# Redesigning a nanobody against L-rhamnose mutarotase

The target is L-rhamnose mutarotase from Bacteroides thetaiotaomicron.

Target sequence: MKREAFKMYLKPGYEAEYEKRHAAIWPELKALLSKNGVSDYSIYWDKETNILFAFQKTEGEGGSQDLGNTEIVQKWWDYMADIMEVNPDNSPVSIPLPEVFHMD

Starting nanobody, numbered sequentially along the chain: EVQLVESGGGLVQPGGSLRLSCAASGFTISEYAMSWVRQAPGKGLEWIGRIYTDGDTYYNPSLESLVTISRDNSKNTLYLQMNSLRAEDTATYYCARYGEDGSYSGGNYLGYWGQGTTVTVSS

This is the structural model for those sequences.
């Protein structure tokens, strides 16, 4: 079991919409994440910077940000792109964060 | 070896139409999502749209009324139809395929790119 963290960037004024869309996360996307060993997945919003900080546990070789070859993830990107900063392939800008401390 | 070769670029008048082709080799295009991306001179990359393996498409909202992505699986070829072209559509146009393992690298998931074809919209 590995712990992974990354950050993404929300467009200003879209925090409520971001929360709303994730409250209605597509069942197929949730199932894909679970099937690929992603659990304990939380996203925190920093109001001052509009940065989204994501944390998850993974059982496999990768996490949620390593499923970009799957169509359900690509459809989720396209659905979310209007409220997030995106790359030239319409995926969210995503920056991995190294773990510097952990306590059981 | 995965290769993508764009063609069909050239000079076109404002208001005109153009269809770009992307010939794929080394893989079957219906098995991977693919995108068109463009870069105007001196500008950054701009995403045009995506075609999924099921044939559904999604477009950059700013371009949606002007572009259509399609493919011909028997020719292993992706197309970009562009209509009502404007001077601001002058750019190099690339087709790209997503990588096999879903890895994020260099700020995107597009693992294979063609060399591009240049479209110039000028009277």

However plausible they look, all structures and binding outcomes here are computed rather than measured.

## D56Y + E100H

Suppose D56Y + E100H were present. Would the nanobody become a poorer binder? Yes, it is predicted to be a poorer one. Originally, the binder's Asp56 in CDR2 has no steady partner, while Glu100 in CDR3 hydrogen-bonds through its backbone to target Asn69. The new design cannot be placed reliably, and neither replacement can be singled out.

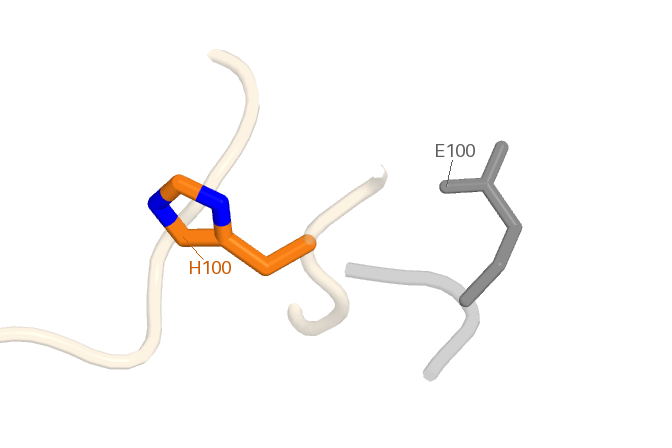
E100H, with the old binder laid onto the new pose; close-ups show old side chains in gray, new ones in orange and target residues in blue, though none is near enough here. In every panel, a dashed line is a polar contact in that particular model; some don't hold up in repeat predictions, and the text doesn't count them.

## Y52Q

Would Y52Q hurt how the binder sticks to the target? Yes, it is predicted to hurt. Tyr52 in CDR2 lies against the target's helical Glu71, Gln74 and Lys75 and hydrogen-bonds to Asp78. The glutamine design has no dependable pose. Glutamine can form hydrogen bonds too, but probably cannot cover the helix as a broad ring does.

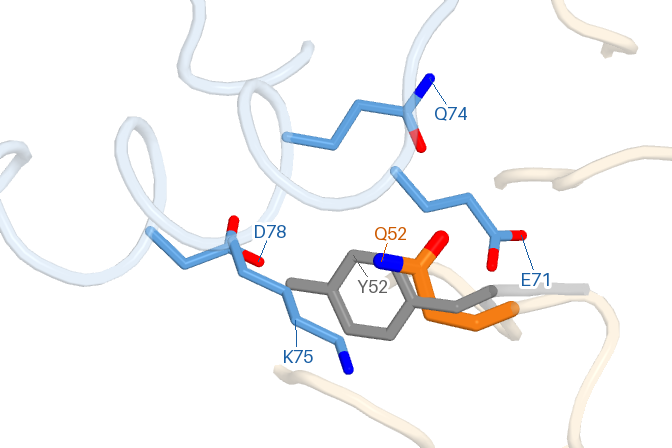
Y52Q beside target Glu71, Gln74, Lys75 and Asp78.

## Y58L + Y104H

Say we put Y58L + Y104H into the binder. Gain, loss or no real change in binding? A large predicted loss. Tyr58 in CDR2 rests on target Asp78 and hydrogen-bonds to its backbone, while Tyr104 in CDR3 touches and hydrogen-bonds to target Asn87. Both replacements remove a hydroxyl, and the pose becomes uncertain. Either or both could be responsible.

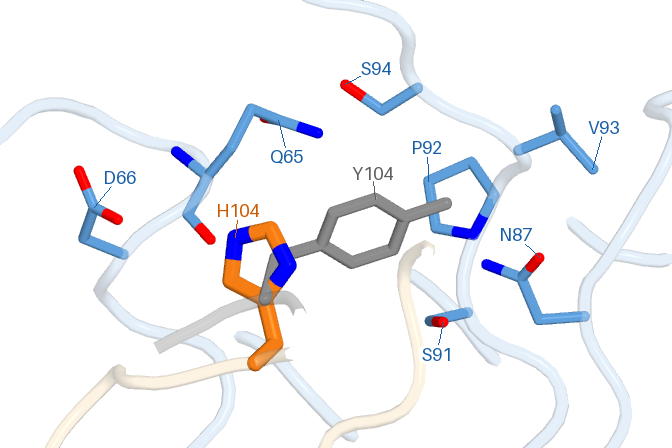
Y104H with nearby target residues, including Gln65, Asn87 and Ser91.

## Y52K

Y52K would impair recognition of the target. True? True, predicted recognition is severely impaired. The CDR2 ring that covers the target helix gives way to a flexible, charged chain, and no reliable pose emerges. Lost packing is a likely cause, perhaps worsened by repulsion from target Lys75.

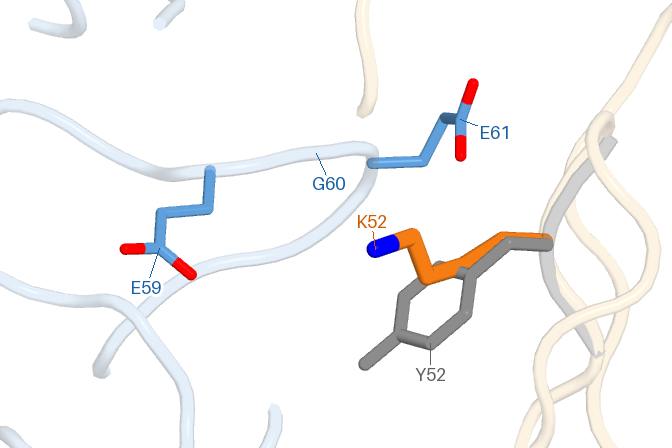
Y52K near target Glu59, Gly60 and Glu61, with the old binder laid onto the new pose.

## G102E + G107L + Y109V

Does G102E + G107L + Y109V cost us anything in binding? Yes, much of the predicted binding is lost. In the starting CDR3, Gly102 grazes the target loop from Gln65 to Asn69, and the Gly107 backbone hydrogen-bonds to target Asn87. Binder Tyr109 nestles against target Gln65, Gly68, Trp77 and Ser91, with hydrogen bonds to the Gln65 backbone and Asp89. The new pose is unresolved. Replacing glycines may distort the loop, and valine lacks tyrosine's reach, but these effects cannot be separated.

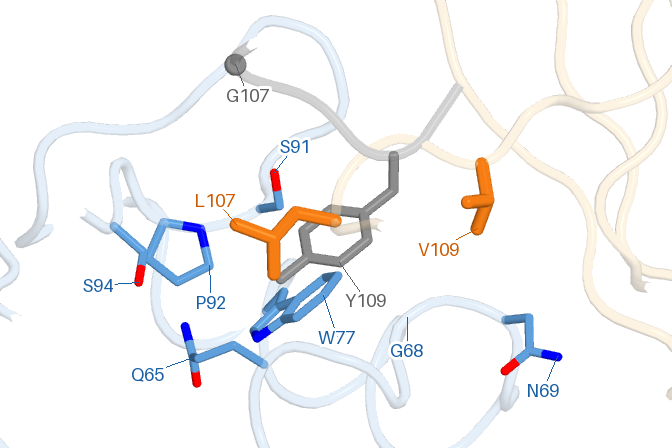
Y109V and G107L with target residues including Gln65, Gly68, Trp77 and Ser91.

## R50K

True or false: compared with the running best, R50K changes binding very little. False; predicted binding deteriorates. Arg50 in CDR2 leans on target Gln74, forms a salt bridge with Asp78 and hydrogen-bonds to the Asp89 backbone. Lysine keeps the charge but yields no trustworthy pose, suggesting that linking helix and loop takes arginine's longer reach and forked tip.

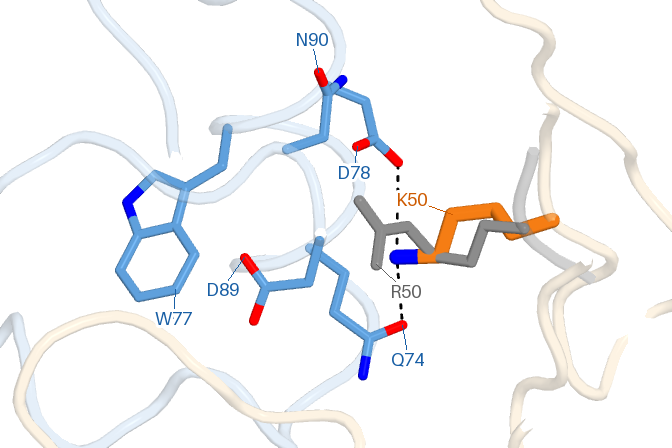
R50K among target Gln74, Trp77, Asp78, Asp89 and Asn90.

## L110N

Suppose L110N were present. Would this make a poorer binder? Yes, a poorer one is expected. Leu110 in CDR3 touches target Asp89, whereas asparagine finds no lasting partner. The pose shifts: framework Leu45 and Trp47 leave target Pro88, Trp47 trades target Asp89 for Asp78, and binder Asp56 gains a salt bridge to target Lys75. These mixed changes do not clearly explain the loss.

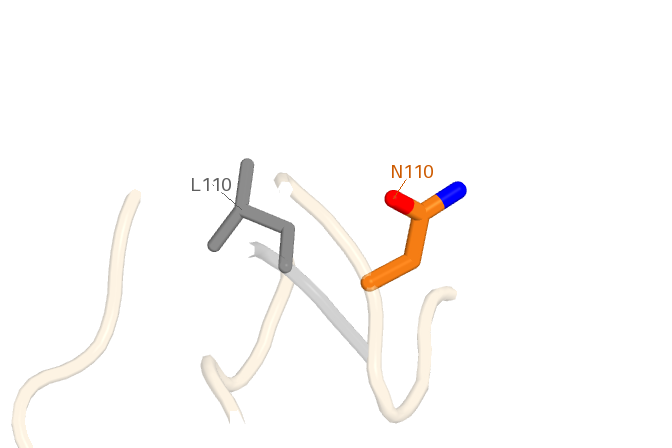
L110N, with the old binder laid onto the new pose and no target residue close enough to draw.

## N108E

Would N108E hurt the binder's hold on the target? Yes, it is expected to hurt. Asn108 in CDR3 sits against target Asp89, but glutamate keeps no steady contact, plausibly because the negative charges repel. Despite some new contacts elsewhere, binder Thr53 also loosens its grip on target Glu71.

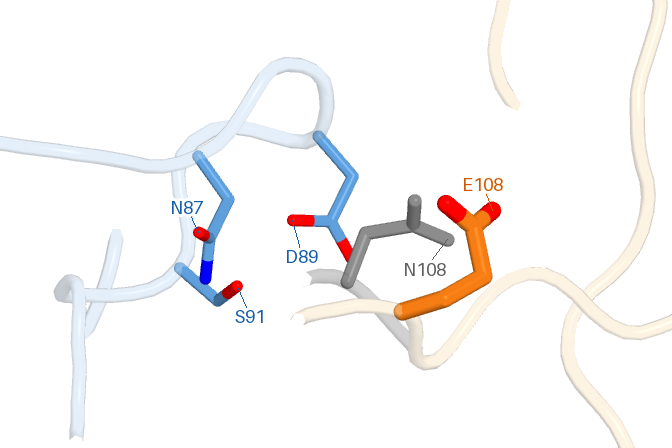
N108E near target Asn87, Asp89 and Ser91.

## R50I

Say we introduce R50I. Gain, loss or no real change? A large loss in computed binding, with no credible pose. Isoleucine can reproduce neither Arg50's salt bridge to target Asp78 nor its hydrogen bond to the Asp89 backbone. It fares worse than lysine, which suggests that positive charge matters at this CDR2 position along with shape.

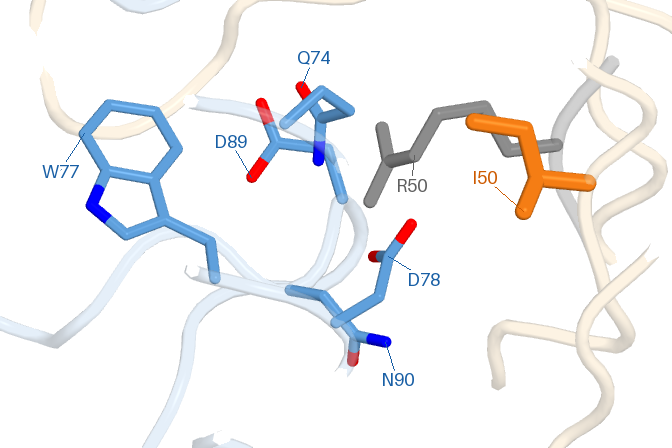
R50I among target Gln74, Trp77, Asp78, Asp89 and Asn90.

## Y52R

Y52R would impair recognition of the target. True? Probably true, though this prediction is less certain. The binder adopts a different pose. Where Tyr52 lies along the target helix, Arg52 instead touches target Asn69 and hydrogen-bonds to the Asp66 backbone. These loop contacts seem a poor exchange for the ring's packing.

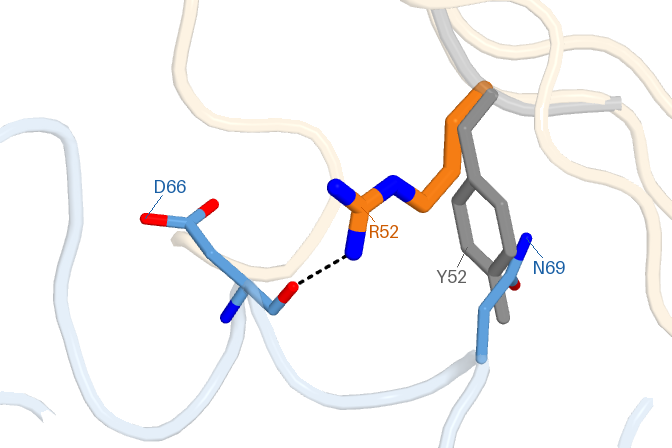
Y52R near target Asp66 and Asn69, with the old binder laid onto the new pose.

## Y52W + Y98V

Does Y52W + Y98V cost us anything? Yes, modelled binding weakens. Trp52 preserves tyrosine's packing on the target helix and its hydrogen bond to Asp78. In CDR3, Val98 gives up Tyr98's contact with target Asp89, and the framework slides off target Pro88, as with L110N. Tryptophan looks compatible locally, but neither replacement is tested alone.

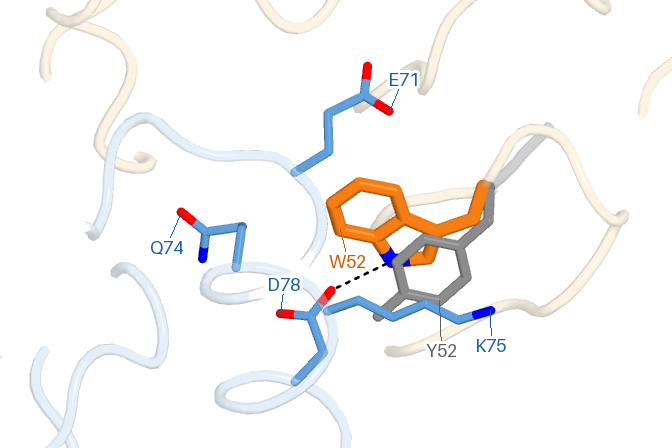
Y52W beside target Glu71, Gln74, Lys75 and Asp78, with the old binder laid onto the new pose.

## Y98A

True or false: compared with the running best, Y98A changes binding very little. False; predicted binding improves, and this design replaces the starting one as the running best. Ala98 loses the tyrosine's contact with target Asp89. As the pose shifts, binder Trp47 reaches target Asp78, and binder Asp56 forms a salt bridge with target Lys75. The same shift accompanies L110N and Y52W + Y98V, so it cannot explain the gain by itself. A very small side chain may give CDR3 room to settle.

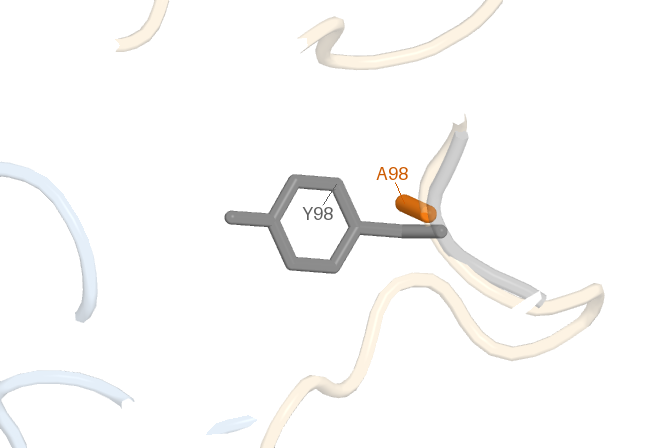
Y98A, with the old binder laid onto the new pose and no target residue close enough to draw.

## G102V

Suppose G102V were added. Would the binder become poorer? Yes, according to the prediction. In the running best, the Gly102 backbone hydrogen-bonds to target Gln74. Valine instead rests on target Asn69 in a shifted pose. Its branched side chain may restrict a CDR3 bend that glycine allows.

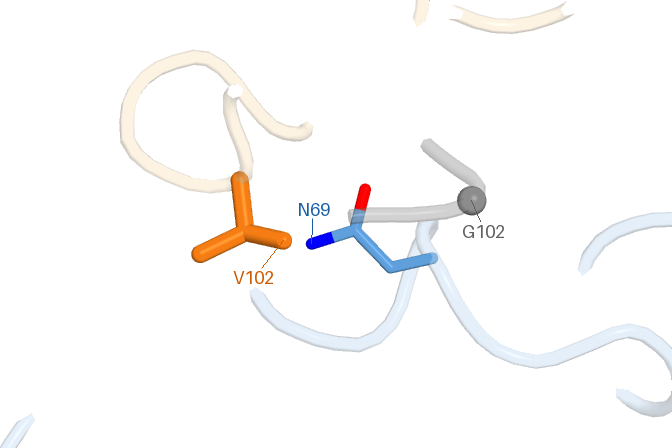
G102V beside target Asn69, with the old binder laid onto the new pose.

## M34I + Y58R + L110F

Would M34I + Y58R + L110F hurt how the binder sticks? No, it is predicted to help greatly, and all three join Y98A in the running best. Neither Met34 nor Ile34 in CDR1 steadily touches the target. Binder Tyr58 lies against target Trp26, Lys75 and Asp78, while Arg58 concentrates on Asp78 and hydrogen-bonds to its backbone. Binder Phe110 reaches target Asp89, which Leu110 no longer does, and a pose shift returns framework Leu45 to target Pro88. Positive charge near an aspartate and a larger packing surface could both help, but the credit belongs to the set.

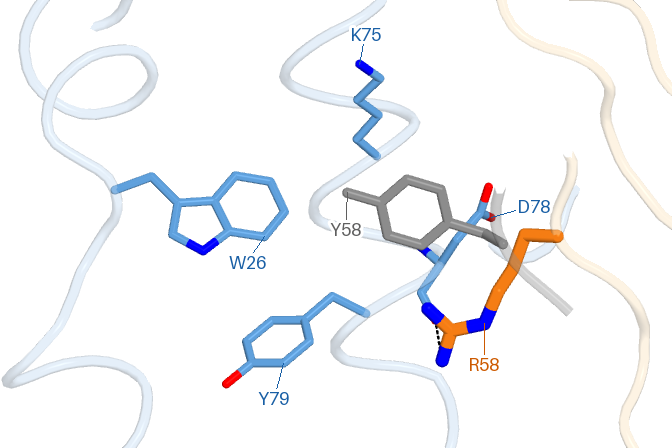
Y58R with target Trp26, Lys75, Asp78 and Tyr79.

## R58N + G99T

Say we build in R58N + G99T. Gain, loss or no real change? No real change in predicted binding, so the running best stays. Binder Asn58 still touches target Asp78 but lacks arginine's hydrogen bond. In CDR3, Thr99 only brushes target Asn69, as glycine does. Other CDR3 contacts are both gained and lost, and may balance out.

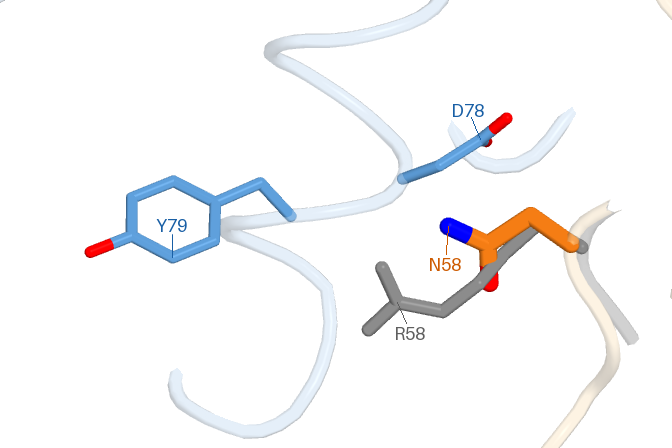
R58N beside target Asp78 and Tyr79.

## T53N

T53N would impair recognition of the target. True? True, recognition is expected to suffer. Thr53 in CDR2 sits against target Glu71 and hydrogen-bonds to it through both backbone and side chain. Asparagine keeps the packing and the backbone bond only. Threonine's short reach apparently places its hydroxyl better for this glutamate.

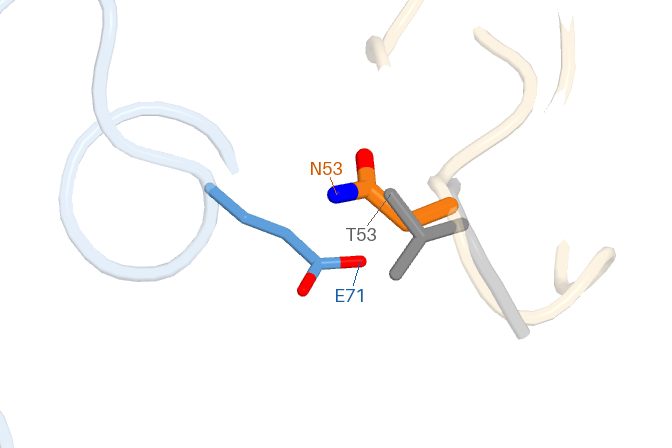
T53N beside target Glu71.

## R58K

Does R58K cost us anything? No cost; predicted binding holds, and the running best keeps Arg58. Like asparagine, lysine stays against target Asp78 without bonding to its backbone, so that hydrogen bond appears dispensable.

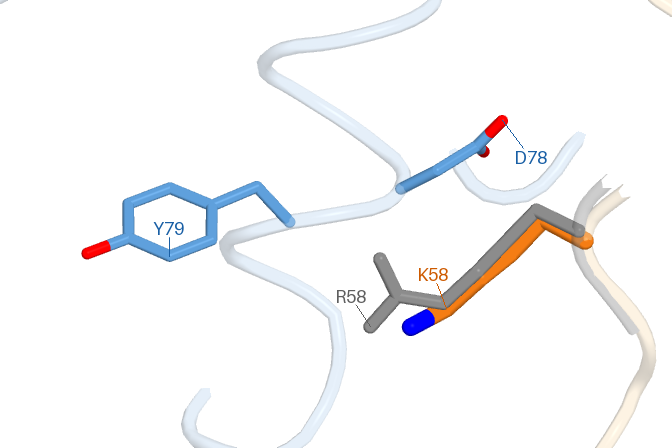
R58K beside target Asp78 and Tyr79.

## Y109R + F110R

True or false: compared with the running best, Y109R + F110R changes binding very little. False, though narrowly; predicted binding improves slightly, and both replacements are kept. Neither arginine makes a steady contact, so Tyr109's packing around target Trp77 and Phe110's contact with target Asp89 disappear. Meanwhile, binder Tyr104 trades its hydrogen bond to target Asn87 for bonds to the Ser64 and Gln65 backbones, and binder Gly102 pairs with the backbone of target Gly68. The gain may reflect this CDR3 rearrangement, or added positive charge near an acidic loop.

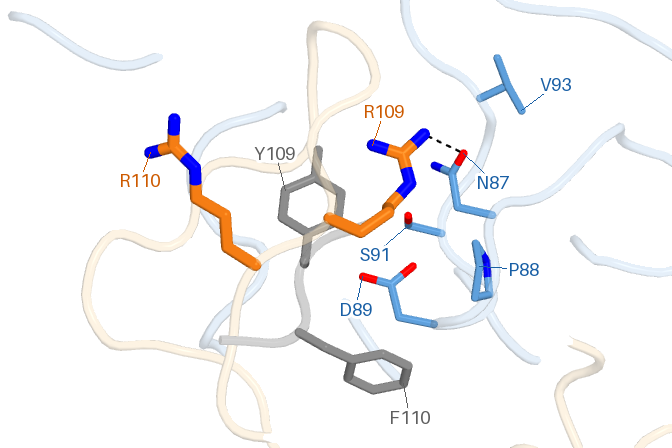
Y109R and F110R near target residues including Asn87, Pro88 and Asp89, with the old binder laid onto the new pose.

## M34I + Y58R + Y98A + Y109R + L110R

The overall best design carries these five replacements. It is predicted to bind far better than the start, with a confidently modelled interface.

Final sequence: EVQLVESGGGLVQPGGSLRLSCAASGFTISEYAISWVRQAPGKGLEWIGRIYTDGDTRYNPSLESLVTISRDNSKNTLYLQMNSLRAEDTATYYCARAGEDGSYSGGNRRGYWGQGTTVTVSS

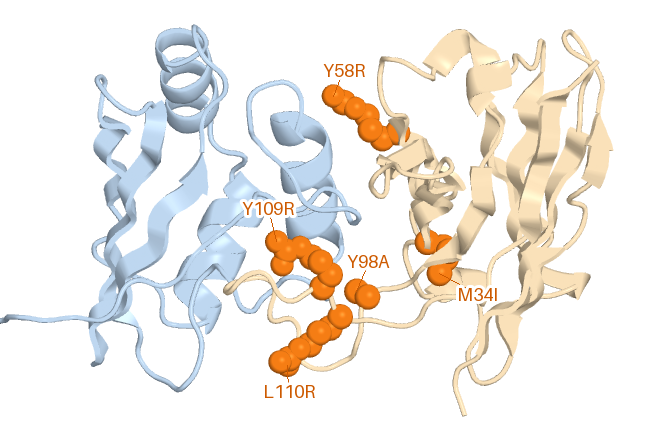
The final complex, with the target pale blue, the binder pale orange and side chains that differ from the start as orange spheres.

## What this target wants from a binder

Against the target helix from Glu71 to Asp78, the predictions favor a CDR2 with arginine at 50, a hydrogen-bonding aromatic ring at 52 and threonine at 53. Binder position 58 is more forgiving: arginine and lysine perform alike, as does asparagine alongside G99T.

Against the target loops, they favor a CDR3 with small Ala98 and flexible Gly102. In the final model, binder Tyr104 covers target Gln65, Gly68, Trp77 and Ser91, the patch first held by binder Tyr109, which suggests that it suits a tyrosine from either position. The framework contributes too, with Leu45 and Trp113 on target Pro88 and Trp47 on target Asp78, Asp89 and Asn90.

The predictions disfavor replacing the binder's Arg50, and putting flexible polar or charged chains at 52, asparagine at 53, valine at 102 or glutamate at 108. Positions 109 and 110 appear to depend on context, since L110N loses ground alone while the arginine pair is slightly favored in a later background.